Mutating a minibinder against quinol monooxygenase YgiN

The target was quinol monooxygenase YgiN from Actinomycetes.

Target sequence: MQVMIRCKVKPDEVARNLELLETVYEELESVQPDGLRYATFQLEDKVTFVAFVEMEDGPGVLRPLEAFQRYRATLDERCDEPSVMTMLHEVGSYRFH

Starting binder sequence: SAEVEALYERLRNAFPGADGRDLQLYLRYLEEQVSREQLVAYAREIARRMDSGELKTADDVADFIDEILARVKAARAAQ

Every structure and binding effect described here was computed, and none was measured.

1. The first design changed Ala62 to Gly and Asp66 to Glu in the binder's fourth helix. Ala62 had grazed the target's Arg63, and Asp66 had formed a salt bridge with it. Predicted binding was essentially unaffected, so the starting sequence remained the parent. Glu66 only brushed target Gly60 and Arg63, while binder Tyr26 lost contact with Arg63 and binder Lys73 lost its bridge to target Asp57. Apparently these contacts were dispensable here.

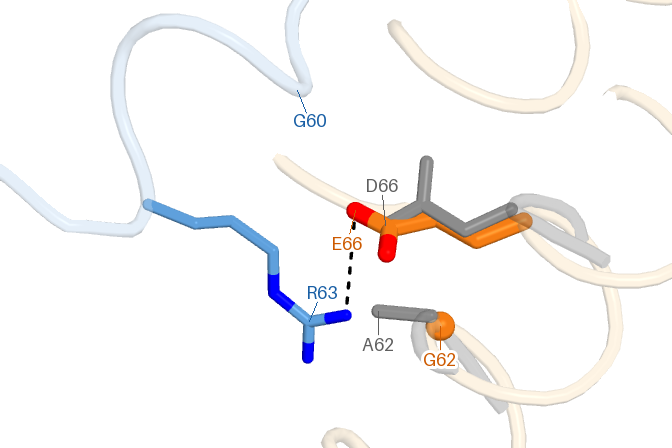
Ala62 to Gly and Asp66 to Glu beside target Gly60 and Arg63, with old side chains gray, new ones orange and target residues blue. The close-ups each come from a single predicted structure, whose polar contacts are dashed; the discussion ignores those that don't recur across predictions.

2. Next came Asp22 to Met and Arg28 to His in the binder's second helix. Asp22 had formed a salt bridge with target Arg72, and Arg28 had rested on target Met87. The consequence was a large predicted improvement, and this design became the parent sequence. Met22 lay against target Leu62 and Arg72, His28 kept the Met87 contact, and binder Arg21 and Leu25 reached target Met85 and Val3, respectively. Methionine may have suited the nonpolar surface of leucine and the arginine stalk, although neither mutation was tested alone.

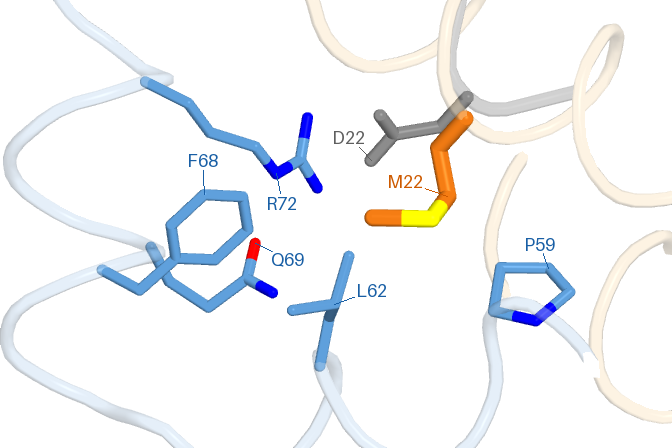
Asp22 to Met among target Pro59, Leu62, Phe68 and Arg72.

3. Binder Arg10, which had no lasting target contact, went to Phe, and His28, against target Met87, went to Ser. For this binder, predicted association was disfavored relative to the parent sequence, which was kept. Ser28 still touched Met87 and Phe10 stayed off the target, but binder Met22 lost target Leu62. That lost nonpolar contact might have contributed, though the mutation responsible was unclear.

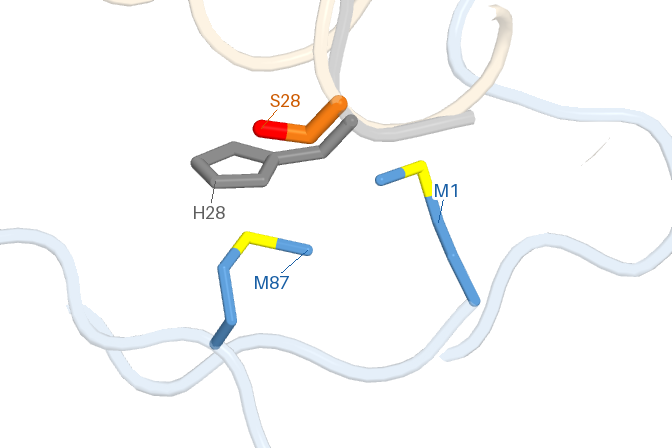
His28 to Ser near target Met1 and Met87.

4. This design combined Arg21 to Asn with Ala58 to Glu. On the target, Arg21 had paired with Asp76, hydrogen-bonded to Ser83 and leaned on Met85, whereas Ala58 had no regular partner. The variant was predicted to gain affinity and became the parent sequence. Asn21 kept the Ser83 and Met85 contacts, and Glu58 formed a salt bridge with target Arg72. Binder Ala18 added a backbone hydrogen bond to Asp76, and binder Gln24 and Leu25 met target Met85 and Met55, respectively. Supplying Arg72 with another acidic partner plausibly helped, but the shorter residue at 21 could have too.

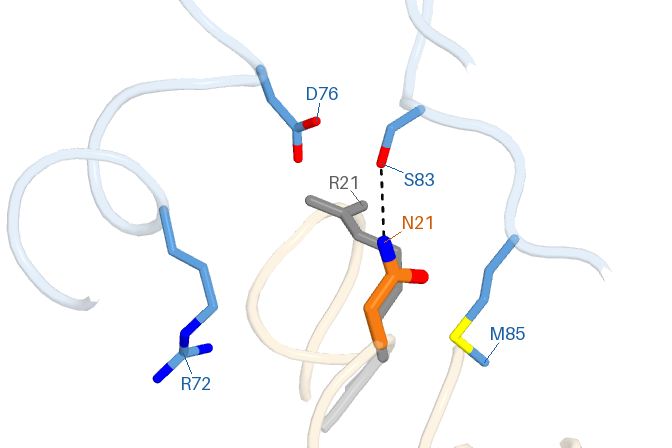
Arg21 to Asn with target Arg72, Asp76, Ser83 and Met85.

5. The binder's Tyr29 went to Lys and Lys73 to Gln. Tyr29 had covered target Met1, Asp57, Gly58 and Pro59, while Lys73 no longer had a steady partner. This binder fell far short of the parent sequence in predicted binding and was set aside. Lys29 made a salt bridge and a hydrogen bond to Asp57 but left the rest of the patch, and Gln73 remained unengaged. Among other shifts, binder Leu25 lost target Val3. A charge pair was probably a poor substitute for the broad face of an aromatic ring.

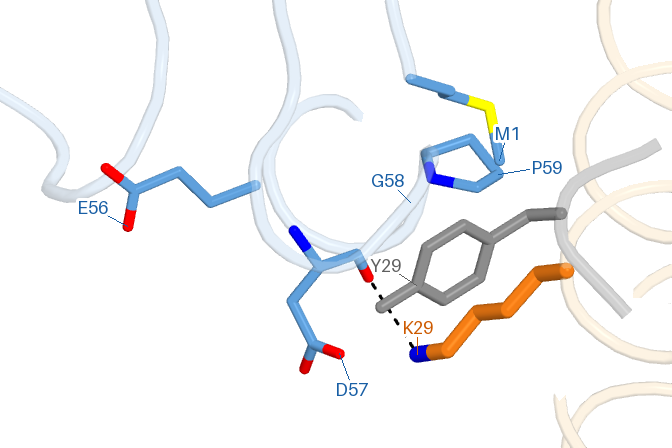
Tyr29 to Lys beside target Met1 and the stretch from Glu56 to Pro59.

6. Four binder mutations came together: Arg12 to Ser, Gln24 to Asn, Leu25 to Ala and Asp66 to Glu. Arg12 had made no persistent contact, Gln24 had touched target Met85, Leu25 had nestled among target Met1, Val3, Met55, Pro59 and Met85, and Asp66 had paired with target Arg63. The binder ended up with better predicted binding, and all four were carried forward. Ala25 retained only Pro59 and Met85, Asn24 skimmed Met85, Glu66 kept the bridge, and Ser12 stayed clear. Binder Ala18 and Asn21 gained hydrogen bonds to target Ser83, although Ala18 lost one to target Arg72 and binder Tyr29 left Pro59. Smaller side chains may have let the helix settle toward Ser83, but no single mutation could be credited.

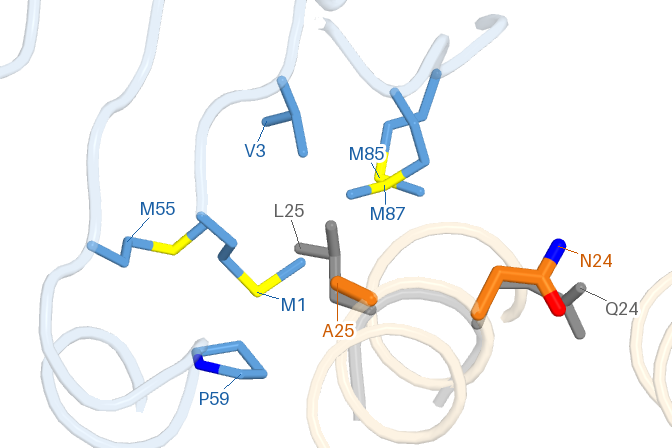
Leu25 to Ala and Gln24 to Asn facing target Met1, Val3, Met55, Pro59 and Met85.

7. Binder Leu11, without a stable target contact, went to Gln, and Glu32, just within reach of target Met1, also went to Gln. Predicted binding suffered, and the parent sequence stood. Gln32 brushed target Met1 and Met87, Gln11 found no partner, and binder Met22 gained target Pro59. These contacts did not explain the decline; losing a leucine from the first helix may have disturbed the binder's own packing.

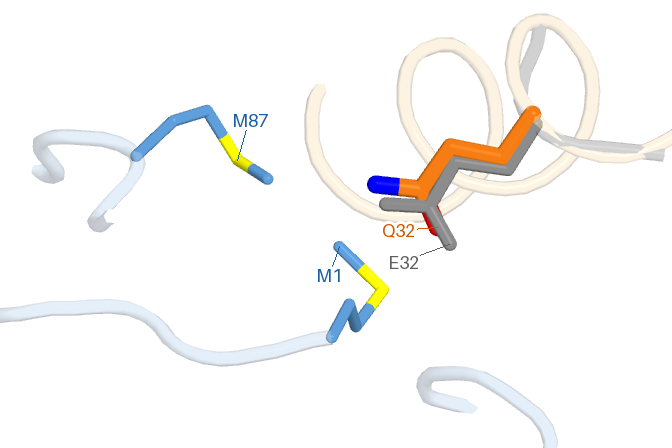
Glu32 to Gln near target Met1 and Met87.

8. The next pair was Asp19 to Ala and His28 to Ser. Asp19 had formed a salt bridge with target Arg72, and His28 had lain against target Met87. The computed result was that binding held, leaving the parent sequence in place. Ala19 hardly reached Arg72, but the backbone of binder Ala18 regained its hydrogen bond there, perhaps compensating. Ser28 maintained the Met87 contact, suggesting that histidine was not essential.

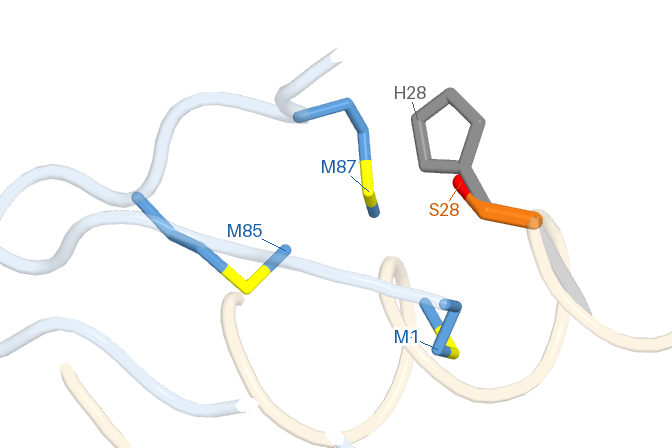
His28 to Ser with target Met1, Met85 and Met87.

9. This design changed Ala18 to Tyr, Asp19 to Phe, Tyr26 to Ser and Glu58 to Gly. Ala18 had contacted target Arg72, Asp76 and Ser83, both acids had bridged to Arg72, and Tyr26 had covered target Pro59, Gly60 and Arg63. Modelled association was strongly disfavored relative to the parent sequence, and the mutations were dropped. Tyr18 reached target Ile5, Phe68 and Leu75, and both new rings lay against Arg72, but its salt bridges were gone. Ser26 scarcely met Pro59, binder Ala25 lost that proline, and binder Glu66 lost Arg63. The new aromatic contacts seemingly could not offset the lost charge pairs and Tyr26 ring.

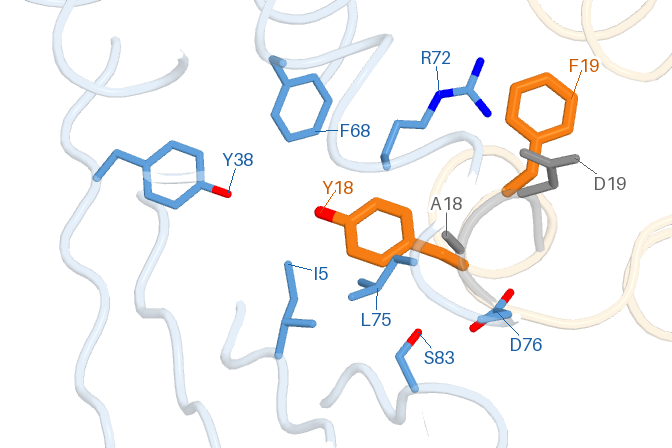
Ala18 to Tyr and Asp19 to Phe among target Ile5, Phe68, Arg72, Leu75 and Asp76.

10. Here the binder's Asn21 went to Met, Ala25 to Gly, Tyr26 to Phe and Glu32 to Asp. Their respective target partners had been Ser83 and Met85; Pro59 and Met85; Pro59, Gly60 and Arg63; and, faintly, Met1. The variant was expected to keep roughly the affinity of the parent sequence and did not replace it. Met21 exchanged hydrogen bonds for packing against target Ile5, Ser83, Val84 and Met85, and Phe26 preserved the tyrosine's contacts. Gly25 made only light contact, Asp32 disengaged, and binder Asp19 traded its bridge to target Arg72 for a backbone hydrogen bond. Gains may have balanced losses, and the hydroxyl at 26 appeared unnecessary.

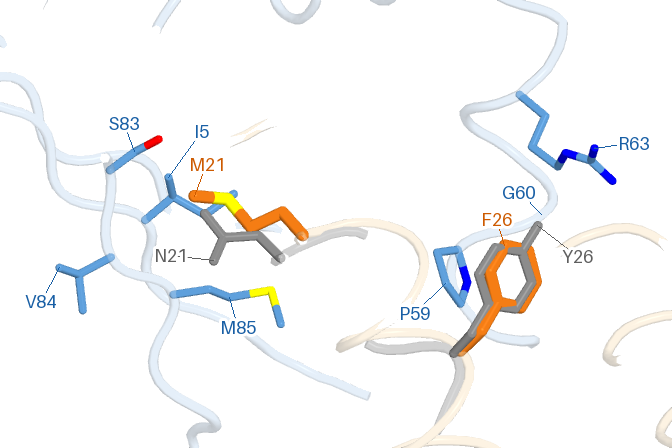
Asn21 to Met and Tyr26 to Phe with target Ile5, Pro59, Arg63, Ser83 and Met85.

11. Binder Asp59 went to Pro and Glu66 to Lys; both had formed salt bridges with target Arg63. This binder underperformed the parent sequence in predicted binding and was not kept. Pro59 of the binder made no lasting contact, Lys66 put a positive charge beside Arg63, and binder Tyr26 lost its hold on that arginine. Replacing attraction with repulsion was a likely cause, though proline could also have strained the helix.

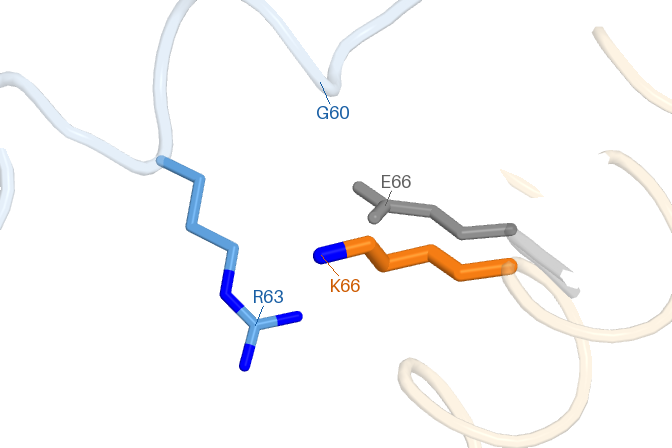
Glu66 to Lys beside target Gly60 and Arg63.

12. The next design carried Glu3 to Asp, Leu11 to Gln, Asn21 to Gln and His28 to Ser. The first two had no steady target partners, Asn21 had hydrogen-bonded to target Ser83 and touched Met85, and His28 had met target Met87. The binder ended up with worse predicted binding, so the parent sequence stayed. The mutated positions kept the same contacts, but binder Ala18 lost its backbone hydrogen bond to Ser83. Glutamine's extra methylene at 21 might have shifted the local geometry, though the other mutations clouded that reading.

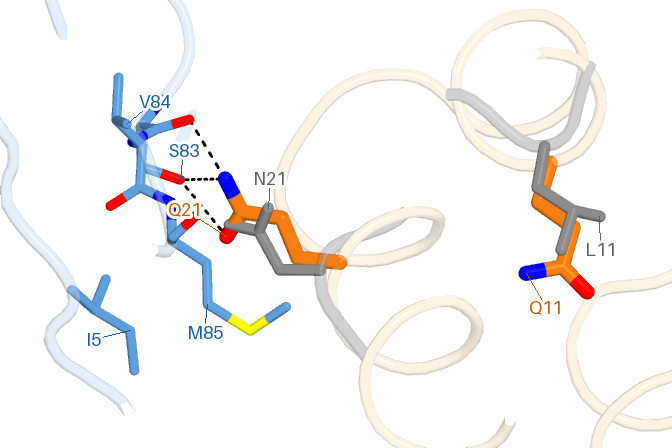
Asn21 to Gln and Leu11 to Gln, with target Ile5, Ser83, Val84 and Met85.

13. Asn21 to Gln and His28 to Ser were then tried as a pair, altering the residues that had engaged target Ser83, Met85 and Met87. Predicted binding suffered here too, and the parent sequence was retained. Gln21 still hydrogen-bonded to Ser83 and Ser28 still touched Met87, yet binder Ala18 again lost its bond to Ser83. Since Ser28 had been tolerated in design 8, Gln21 was the likelier cause. Design 10 had lost the same bond with a long methionine at no net cost, so perhaps added length needed nonpolar packing to offset it.

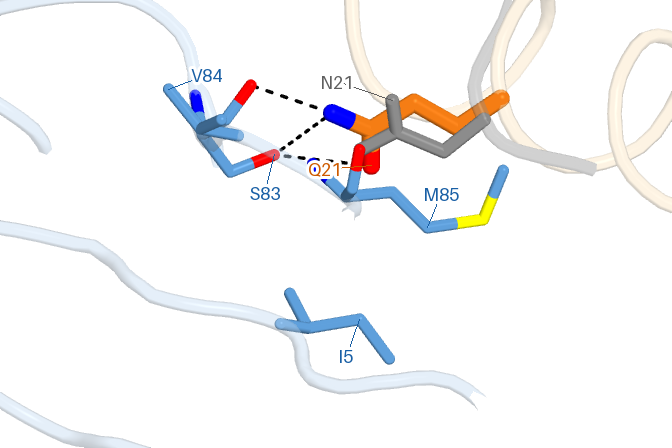
Asn21 to Gln facing target Ile5, Ser83, Val84 and Met85.

14. Binder Glu3, which had not engaged the target, went to Asp, and Ala62, lightly touching target Arg63, went to Ile. The predicted consequence was that binding held, and the parent sequence was unchanged. Asp3 stayed clear, while Ile62 pressed against Arg63 and binder Tyr26 lost that contact. Binder Met22 gained target Phe68, and binder Tyr29 gained target Pro59 and a hydrogen bond to the target's Asp57 backbone. Isoleucine may simply have taken over part of Tyr26's role.

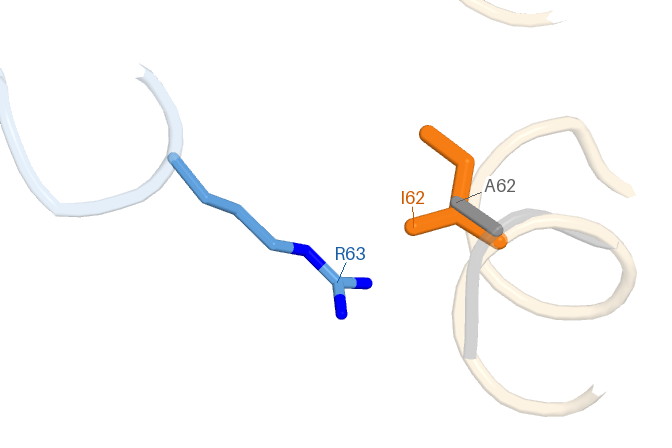
Ala62 to Ile beside target Arg63.

15. This design changed Met22 to Asp and Ala25 to Lys. Met22 had rested on target Arg72, and Ala25 on target Pro59 and Met85. For this binder, computed association was far less favorable than for the parent sequence, which was kept. Asp22 restored the salt bridge to Arg72, Lys25 touched the same residues as alanine, and binder Tyr29 regained Pro59. Placing charges against largely nonpolar surfaces probably carried a desolvation cost. That agreed with design 2, although neither comparison isolated position 22.

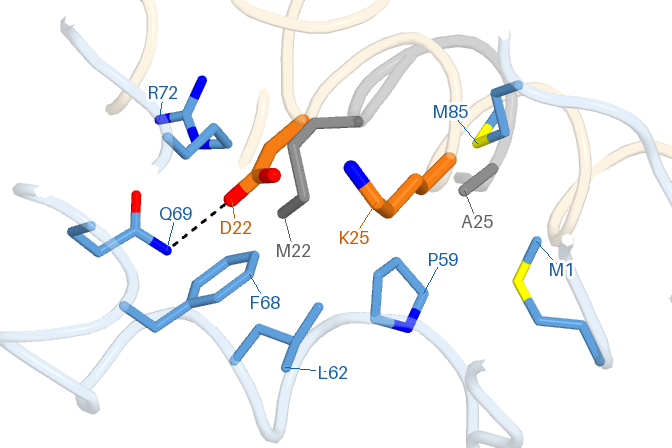
Met22 to Asp and Ala25 to Lys among target Pro59, Leu62, Phe68, Arg72 and Met85.

16. Glu32 to Gln was paired with Ala62 to Ile, at binder positions that had grazed target Met1 and Arg63, respectively. The variant was predicted to keep about the same affinity, and the parent sequence stayed. Gln32 brushed target Met1 and Met87, Ile62 lay against Arg63, and the other contacts shifted as in design 14. Gln32 thus seemed harmless, pointing to Leu11 to Gln as the likelier liability in design 7.

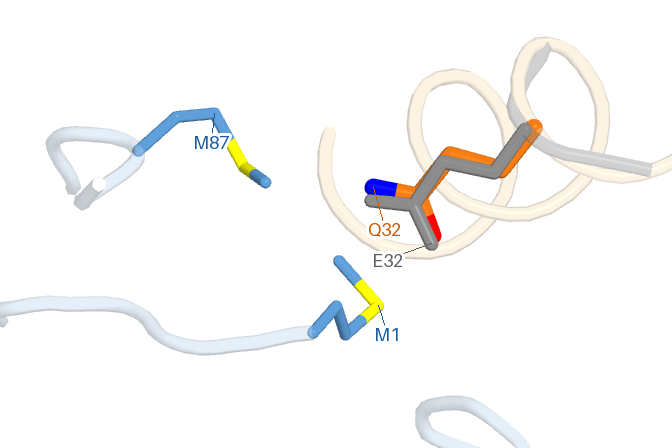
Glu32 to Gln alongside target Met1 and Met87.

The best overall was design 6, which had a confidently modelled interface and was predicted to bind far better than the starting binder. It carried Arg12 to Ser, Arg21 to Asn, Asp22 to Met, Gln24 to Asn, Leu25 to Ala, Arg28 to His, Ala58 to Glu and Asp66 to Glu.

Final binder sequence: SAEVEALYERLSNAFPGADGNMLNAYLHYLEEQVSREQLVAYAREIARRMDSGELKTEDDVADFIEEILARVKAARAAQ

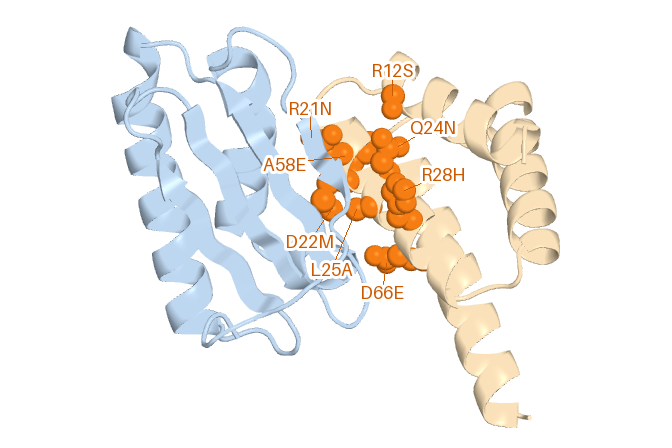
The final complex, with the target pale blue, the binder pale orange and side chains that differ from the start as orange spheres.

The predictions favored a binder whose fourth helix offered acids to the target's arginines: position 58 to Arg72, and positions 59, 63 and 66 to Arg63. On the second helix, they favored methionine at 22 against target Arg72, a small uncharged residue at 25 against target Pro59 and Met85, and aromatic rings at 26 and 29 over the target's Asp57 to Gly60 stretch and neighboring Met1 and Arg63. Binder Asn21 and the Ala18 backbone supplied hydrogen bonds to target Ser83, while binder positions 19, 28, 32 and 62 appeared more forgiving.

Because the mutations came in groups, these preferences remained inferences. Designs fared worse in the predictions when they put charges at binder positions 22 and 25, removed the ring at 26 or 29, brought lysine beside target Arg63, or placed glutamine at binder position 11 or 21.